The target is a GGDEF domain-containing protein from Desulfobacterales.

Target sequence: MREKREKPNTCIHTPVSFKVLIEQERARVHRSGHHFTLLLFRLANSDALEEDLHKILFPTIMRRIRKIDQLGLYDENHIGLLLPHTAVEGARKLADELYRIVPIGEHVETSEFYVYP

Starting minibinder sequence: HVHGAAGWDRLRASIIRDLRRALRQVRRRLPSPELDAILGADFTPDEAAEALVRYIVANPDDPFVRRVLAQ

Predicted starting complex, target first:
């Protein structure tokens, strides 16, 4: 009966879990008046992607984000970063830093920023 | 690319569609009267998504919820 949900210091969310987090944060904004940015990295289609994703990309990203940030798979083609209390400029700075890391830059085609509200 | 309100509308429509699909996949194997009510209600997509998210957040140990979130 055990679900795939695992304890952890950092959690890589499934697509559904990540989407629930997005909706939770949106609801929180209506109560508190803060903002957040959702950063979606579109992944390149490559043979090594699956192995590199779990062995390199996710661990590298997790070391670079704050405790309040969330990392997940948005869908088959996108990694998602949910960044509370972060405007587009902060999200862009993070994306630029991540792009300079060779494995991430080779696997990510584009960045999409959604600033809420 | 930086997306404004129209981009958010498209994104949320996709999120709601994916959440409803995930819920239906688990419901085929594990009945939930509470989630049957959400799925059968005459809710708009936004209302259904809100009800679903509220249920998931309130019931983290529910086996149904755990299976939905594993997708």
């Amino acid at each position: 009966m055990r679900e795939k949900r695992e304890k952890p210091n950092t959690c890589i969310h499934t697509p559904v879990s990540f989407k629930v987090l997005i909706e939770q944060e949106r609801a929180r904004v209506h109560r508190s008046g803060h903002h957040f940015t959702l950063l979606l990295f579109r992944l390149a289609n490559s043979d090594a992607l699956e192995e590199d994703l779990h062995k390199i990309l996710f661990p590298t990203i997790m070391r670079r984000i704050r405790k309040i940030d969330q990392l997940g798979l948005y869908d088959e083609n996108h990694i998602g970063l949910l960044l509370p209390h972060t405007a587009v400029e902060g999200a862009r700075k993070l994306a630029d830093e991540l792009y300079r890391i060779v494995p991430i830059g080779e696997h990510v085609e584009t960045s999409e920023f959604y600033v809420y509200p | 690319h930086v997306h404004g309100a129209a981009g958010w509308d498209r994104l949320r429509a996709s999120i709601i569609r994916d959440l409803r699909r995930a819920l239906r996949q688990v419901r085929r194997r594990l009945p939930s009267p509470e989630l049957d009510a959400i799925l059968g209600a005459d809710f708009t997509p936004d209302e259904a998504a809100e009800a679903l998210v509220r249920y998931i957040v309130a019931n983290p140990d529910d086996p149904f919820v755990r299976r939905v979130l594993a997708q």

Every structure and binding outcome described here is a computed prediction, and none has been measured.

The first trial, p.Val26Leu, is inferior by the score to the starting design. Binder residue 26 lies in helix 1 and makes no stable contact with the target as either valine or leucine, so the contacts do not explain the decline. The starting design remains the current lead.

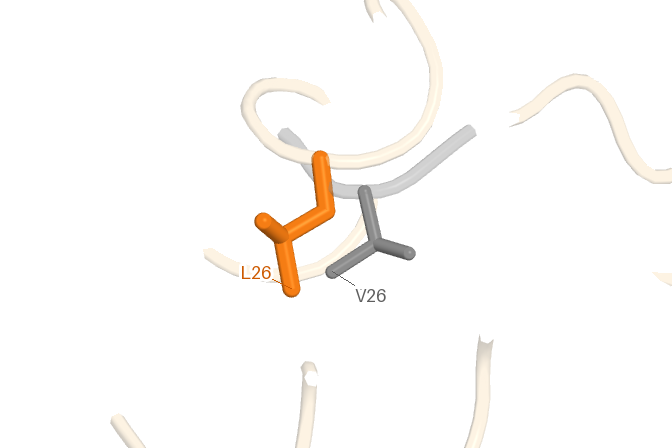
Close-up of p.Val26Leu, with the old side chain gray and the new one orange; target residues, blue in these views, are too distant to appear here. The close-ups each come from a single predicted structure, whose polar contacts are dashed; only those that persist from model to model count as bonds in the text.

With p.Leu11Glu/p.Asp18Glu/p.Leu69Phe, the design is far inferior by the score. In binder helix 1, Glu11 gains a hydrogen bond to target Tyr74, and Glu18 keeps the salt bridge to target Lys19. In helix 4, Phe69 loses the backbone hydrogen bond to target Thr14. Placing a charge against target Tyr74 and Tyr114, where leucine sat, may be costly, but the three effects cannot be separated.

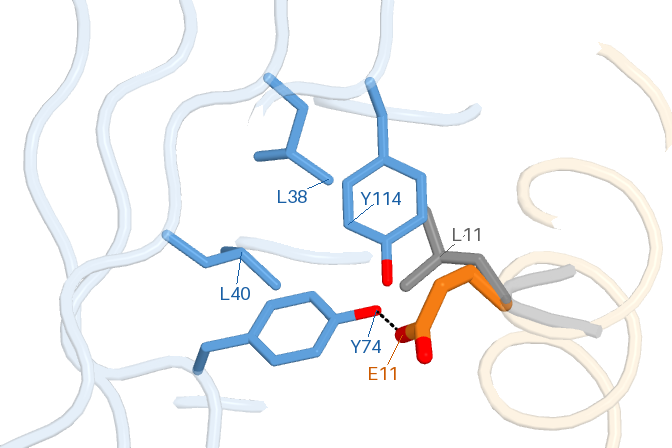
The p.Leu11Glu site with target Leu38, Leu40, Tyr74 and Tyr114.

The next trial, p.Leu19Ala/p.Ala70Arg/p.Gln71Asp, is also greatly inferior. Binder Ala19 gives up leucine's light contact with target Val16, Lys19 and Val20, and Arg70 finds no lasting partner. Asp71 merely grazes target Thr14, whereas glutamine rested on Val16. Binder Leu69 also loses its hydrogen bond to Thr14. Together, the changes probably loosen the hold on the start of this target helix.

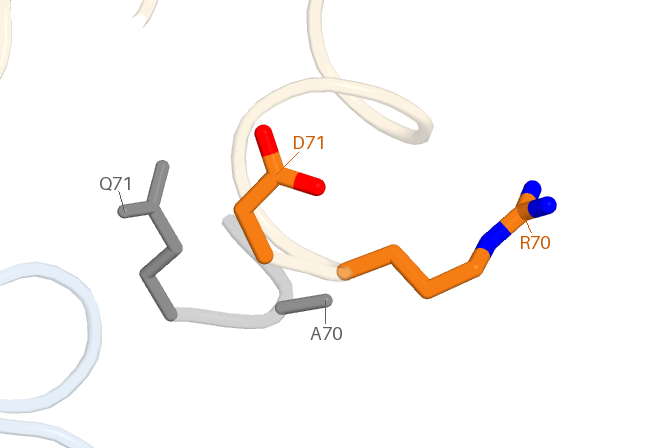
The p.Gln71Asp and p.Ala70Arg sites, with the old binder laid onto the new pose and no target residue near enough to draw.

The single substitution p.Ser14Asp is superior by the score. Serine in binder helix 1 only brushes target Tyr74, while aspartate lies against it and forms a hydrogen bond. A short carboxylate side chain is a good acceptor for a tyrosine hydroxyl, which plausibly explains the gain. The Asp14 design becomes the current lead.

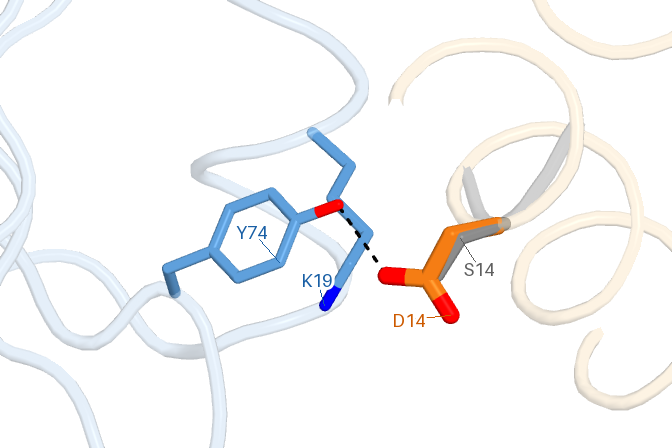
The p.Ser14Asp site with target Lys19 and Tyr74.

Against this lead, p.Trp8Met/p.Asp14Trp/p.Leu69Trp is far inferior. Binder Trp8, in helix 1, covers target Ile22, Arg26, Phe36, Tyr114, Val115 and Tyr116 and hydrogen-bonds to the Val115 backbone. Methionine keeps only the aromatic neighbors and cannot make that bond. Binder Trp14 has no stable contact, and Trp69 trades the bond to target Thr14 for a position against Ser17, Val20 and Leu21. Any of these losses could contribute.

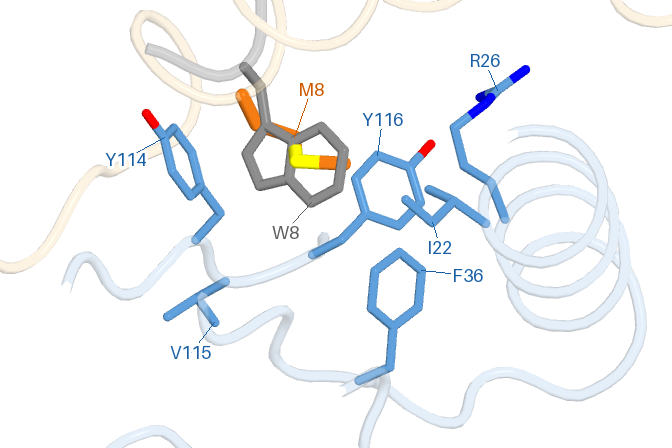
The p.Trp8Met site with target Ile22, Arg26, Phe36, Tyr114, Val115 and Tyr116.

The combination p.Leu11Tyr/p.Arg12Leu/p.Asp14Glu proves far inferior by the score. No reliable binding arrangement is predicted, so the new contacts are unknown. In the current lead, binder Leu11 sits against target Leu38, Tyr74 and Tyr114, Arg12 forms a salt bridge with Glu23, and Asp14 bonds to Tyr74. Enlarging the first, removing the charge of the second and lengthening the third may be more than helix 1 can accommodate.

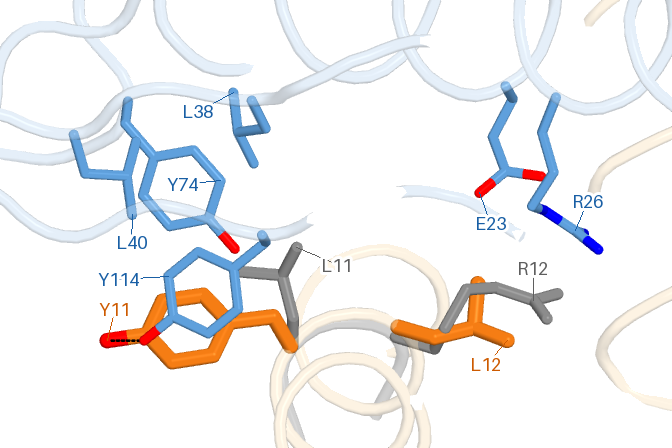
The p.Leu11Tyr and p.Arg12Leu sites with target Glu23, Arg26, Leu38, Leu40, Tyr74 and Tyr114.

For p.Ile56Ala, the result is markedly inferior. Isoleucine in binder helix 3 rests on target Val20, but alanine makes no lasting contact. Binder Asp14 also packs less closely against target Tyr74. This substitution stands alone, and it suggests that covering Val20 with a sizeable hydrophobic side chain matters considerably.

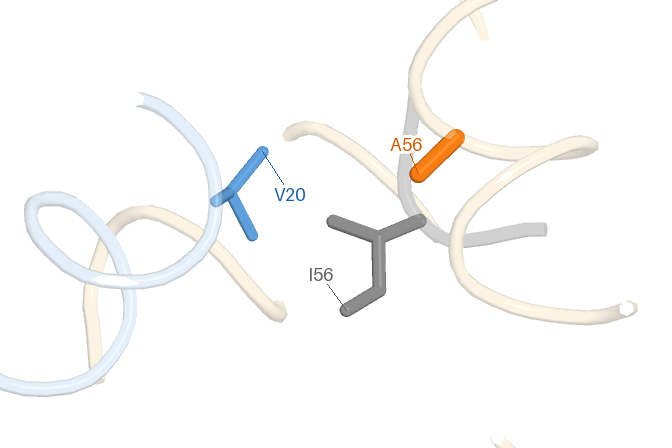
The p.Ile56Ala site with target Val20.

The trial of p.Asp14Tyr gives a design that is inferior by the score. The binder's new tyrosine loses both the hydrogen bond and the packing against target Tyr74, just as tryptophan did. An aromatic neighbor does not guarantee stacking, and the short acid appears to suit this spot better than a ring.

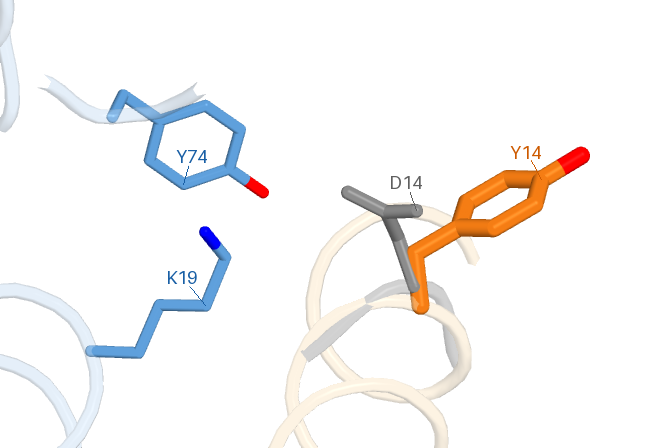
The p.Asp14Tyr site with target Lys19 and Tyr74.

Next comes p.Val57Ile, which is inferior to the current lead. Valine in binder helix 3 lightly touches target Val20 and Gln24, and isoleucine meets Gln24 more fully. However, binder Asp14 loses its hydrogen bond and packing with target Tyr74. The extra carbon may nudge the binder enough to trade one contact for another.

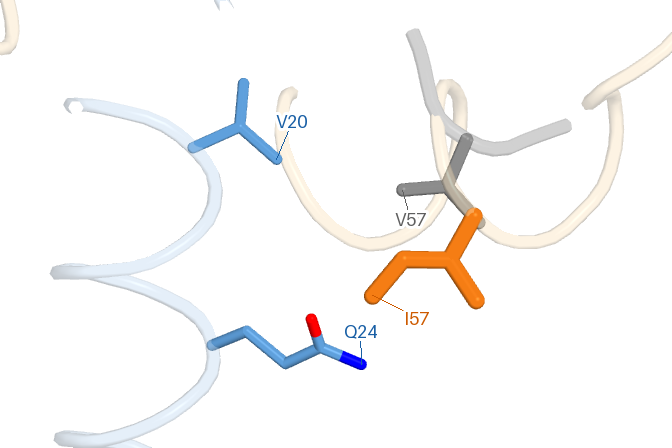
The p.Val57Ile site with target Val20 and Gln24.

By the score, p.Val2Ile/p.Ala22Met/p.Leu69Glu is far inferior. The local changes look modest: Ile2 in the binder's strand still contacts target Val88 and Phe113, and Met22 in helix 1 still contacts Val16. Binder Glu69 keeps the backbone bond to target Thr14 but leaves Val16. Elsewhere, binder Asp14 separates from target Tyr74, and Ile15 from Glu23. The larger side chains and the new charge may jointly disturb the fit.

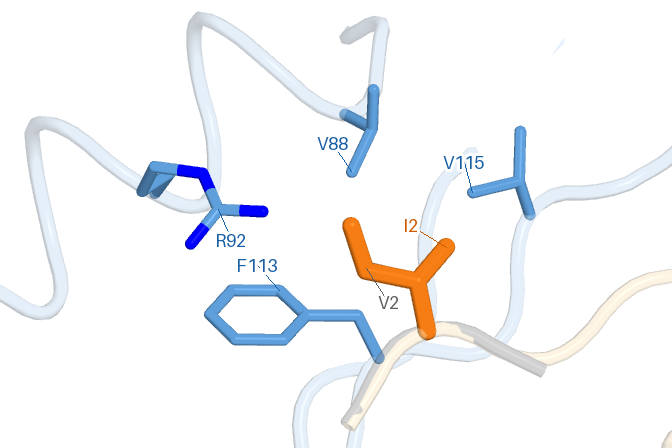
The p.Val2Ile site with target Val88, Arg92, Phe113 and Val115.

On its own, p.Ala22Val yields an inferior design. Binder residue 22 contacts target Val16 either way, so the added bulk gains no partner, while binder Asp14 loses its packing on target Tyr74. Alanine may already fill the available space, and it also favors a helix more than branched valine does.

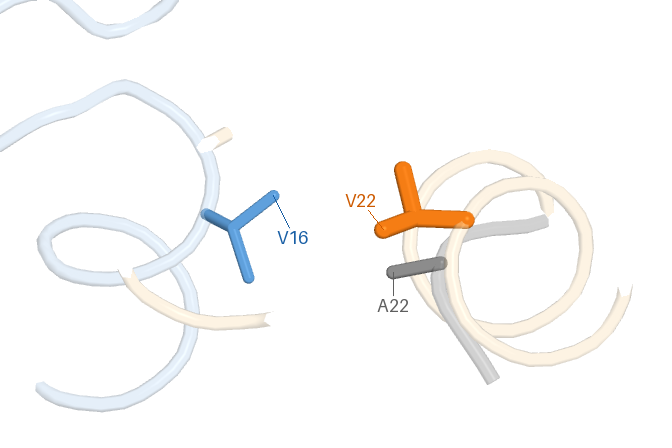
The p.Ala22Val site with target Val16.

The substitution p.Leu11Phe is far inferior by the score. Binder Phe11 retains leucine's contacts with target Leu38, Tyr74 and Tyr114 and also reaches Leu40, so lost contacts do not account for the result. One possibility is that the rigid ring fits this hydrophobic patch less comfortably than leucine, even though it touches more of it.

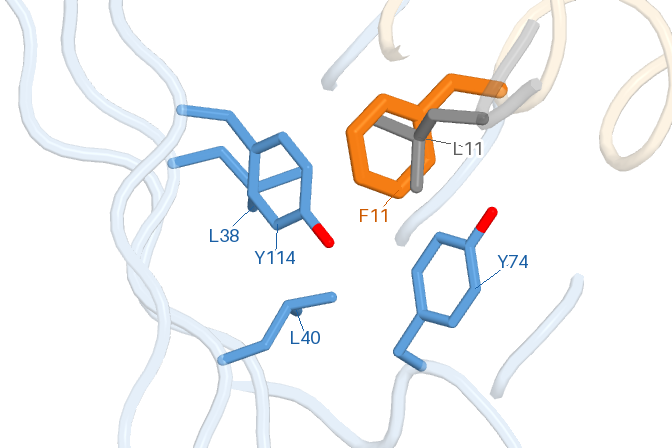
The p.Leu11Phe site with target Leu38, Leu40, Tyr74 and Tyr114.

With p.Trp8Tyr/p.Glu50Asp/p.Ala70Gln, the design is superior by the score. Binder Tyr8 stays against target Ile22, Arg26, Phe36 and Tyr116. It gives up Tyr114 and Val115, including the backbone bond, and hydrogen-bonds to Glu23 instead. In binder helix 3, Asp50 forms a salt bridge with target Arg26 where glutamate had no stable contact, although it also approaches the like-charged Glu23. Binder Gln70, like alanine, just skims target Thr14.

Elsewhere, binder Ile16 gains contact with target Glu23, and Leu19 with Val16 and Lys19, while Ile15 leaves Glu23 and Asp14 loses its hold on Tyr74. Closer engagement of the target helix may outweigh those losses, but no one substitution can be credited. All three join Asp14 in the current lead.

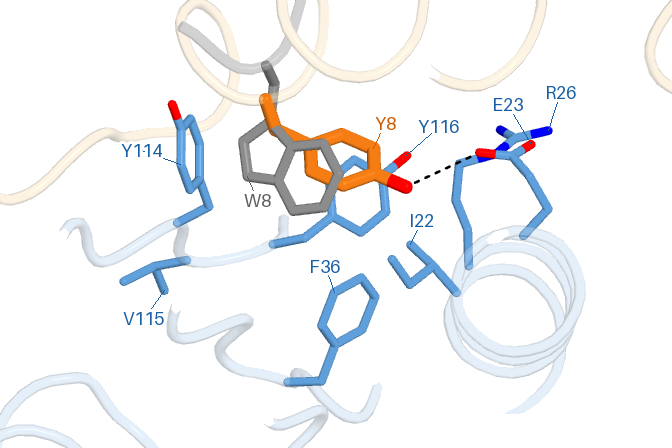
The p.Trp8Tyr site with target Ile22, Glu23, Arg26, Phe36, Tyr114, Val115 and Tyr116.

The trial of p.His1Gln/p.Tyr8Trp/p.Ala22Phe comes out far inferior. Binder Gln1 keeps the backbone bonds to target Ser111 and Phe113 but loses histidine's packing on Glu112. Binder Trp8 recovers its broad contacts and the Val115 bond at the expense of the Glu23 bond. Binder Phe22 still touches target Val16, while Leu19 no longer does. Crowding near Val16 is plausible, and with two other changes present, this is no clean comparison of tryptophan with tyrosine.

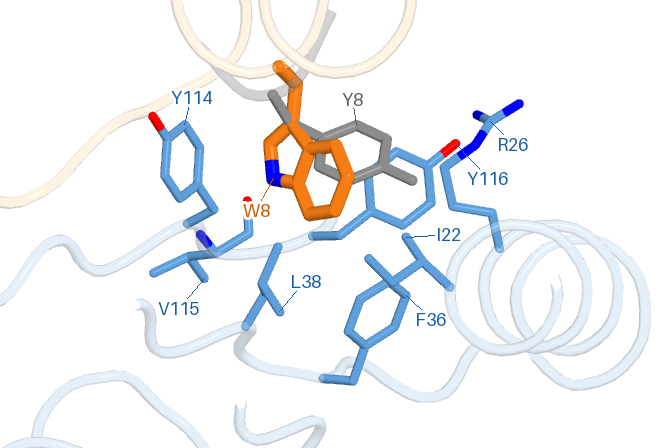
The p.Tyr8Trp site with target Ile22, Arg26, Phe36, Leu38, Tyr114, Val115 and Tyr116.

Compared with the current lead, p.His1Tyr/p.Val2Arg/p.Tyr8Leu is inferior. The binder's strand loses its original pairing: Tyr1 moves to target Tyr99, Arg2 abandons the hydrophobic Val88 and Phe113, and His3 loses its bonds to Glu112 and Phe113. Binder Ala6 instead forms backbone bonds with target Phe113 and Val115. Binder Leu8 also bonds to the Val115 backbone and remains among nonpolar neighbors, but has no hydroxyl for Glu23. The new pairing seems to compensate only in part.

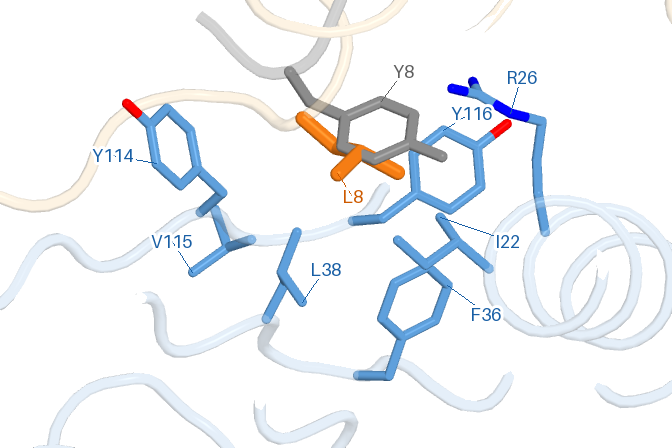
The p.Tyr8Leu site with target Ile22, Arg26, Phe36, Leu38, Tyr114, Val115 and Tyr116.

The score places p.Val57Ala as far inferior. Binder Val57 lies against target Gln24 in the current lead, and alanine scarcely reaches it. Although binder Val53 picks up Gln24, Tyr8 loses target Ile22, Ile16 loses Glu23, and Leu19 loses Val16. Since isoleucine also fared worse in an earlier lead, valine may be the size that best seats the binder against the target helix.

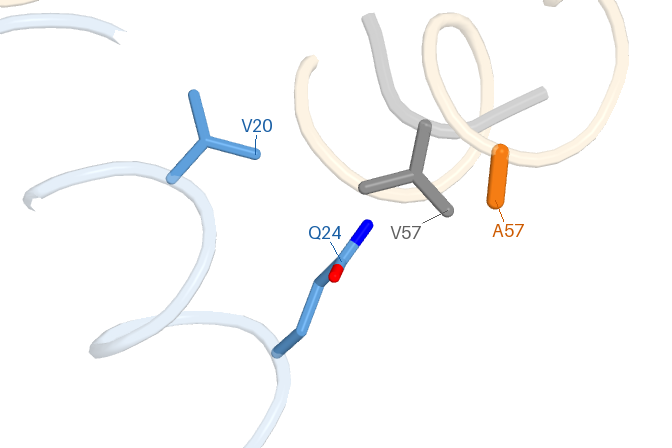
The p.Val57Ala site with target Val20 and Gln24.

The combination p.Leu11Ala/p.Leu19Met/p.Val53Lys is far inferior by the score. Binder Ala11 keeps target Tyr114 but loses Tyr74, and Met19 moves off Val16 to lie along Lys19, Val20 and Glu23. Binder Lys53 forms no salt bridge with target Glu23, which valine touched, and only grazes Val20, Leu21 and Gln24. The whole binder shifts, and its Arg12 and Ile16 lose their packing on Glu23. These nonpolar residues probably help position the helices, though their separate roles remain unresolved.

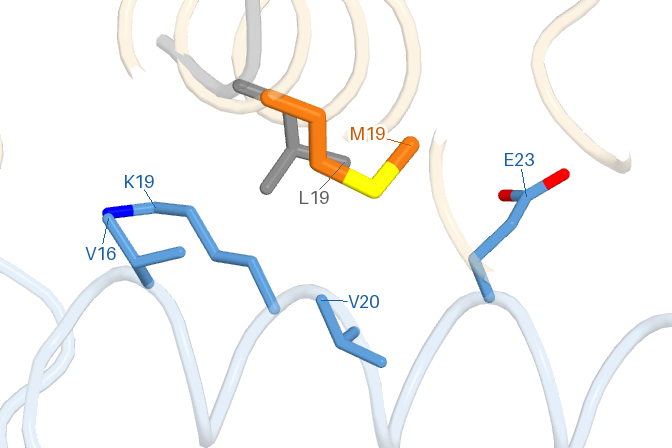
The p.Leu19Met site with target Val16, Lys19, Val20 and Glu23.

The best design overall carries p.Trp8Tyr/p.Ser14Asp/p.Glu50Asp/p.Ala70Gln. It is superior by the score to the starting design, and its interface is predicted with confidence.

Final sequence: HVHGAAGYDRLRADIIRDLRRALRQVRRRLPSPELDAILGADFTPDEAADALVRYIVANPDDPFVRRVLQQ

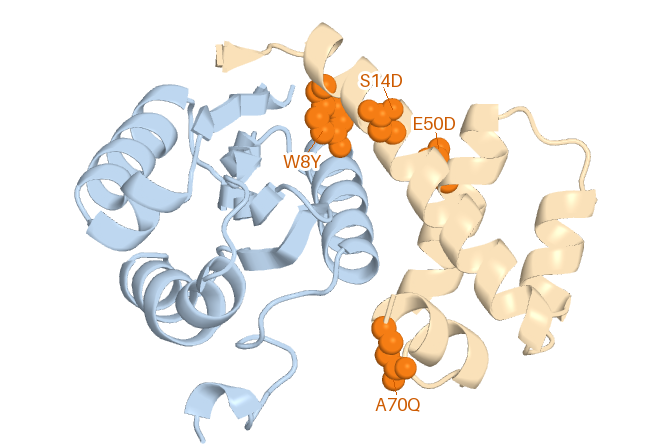
The final complex, with the target pale blue, the binder pale orange and the side chains that differ from the start as orange spheres.

For this target, the predictions favor a binder that pairs a short strand with target Ser111 to Val115 and sets its helices against the target helix containing Val16 to Arg26. In the strand, binder His1 and His3 supply backbone bonds and contact target Glu112, while hydrophobic Val2 covers Val88 and Phe113. Binder position 8 appears to suit an aromatic ring with a hydrogen-bond donor, with tyrosine reaching target Glu23. Position 11 favors leucine against target Tyr74 and Tyr114.

Along the target helix, the favored design pairs binder Arg12 with Glu23, Asp18 with Lys19 and Asp50 with Arg26. Nonpolar binder residues complete the fit: Ile15 at target Ile22, Leu19 and small Ala22 at Val16, Val53 at Glu23, Ile56 at Val20, Val57 at Gln24 and Leu69 beside Thr14 and Ser17. Aspartate is the preferred residue tried at binder position 14, although its bond to target Tyr74 is absent from the final model.

The predictions argue against rings at binder positions 11 and 14, added bulk at 22, trimming 56, and either enlarging or shrinking 57. Charges at the nonpolar positions 2, 11, 53 and 69 also look unfavorable, though they were tried only in combinations. Matching side-chain size to each site appears to matter more than touching additional target residues.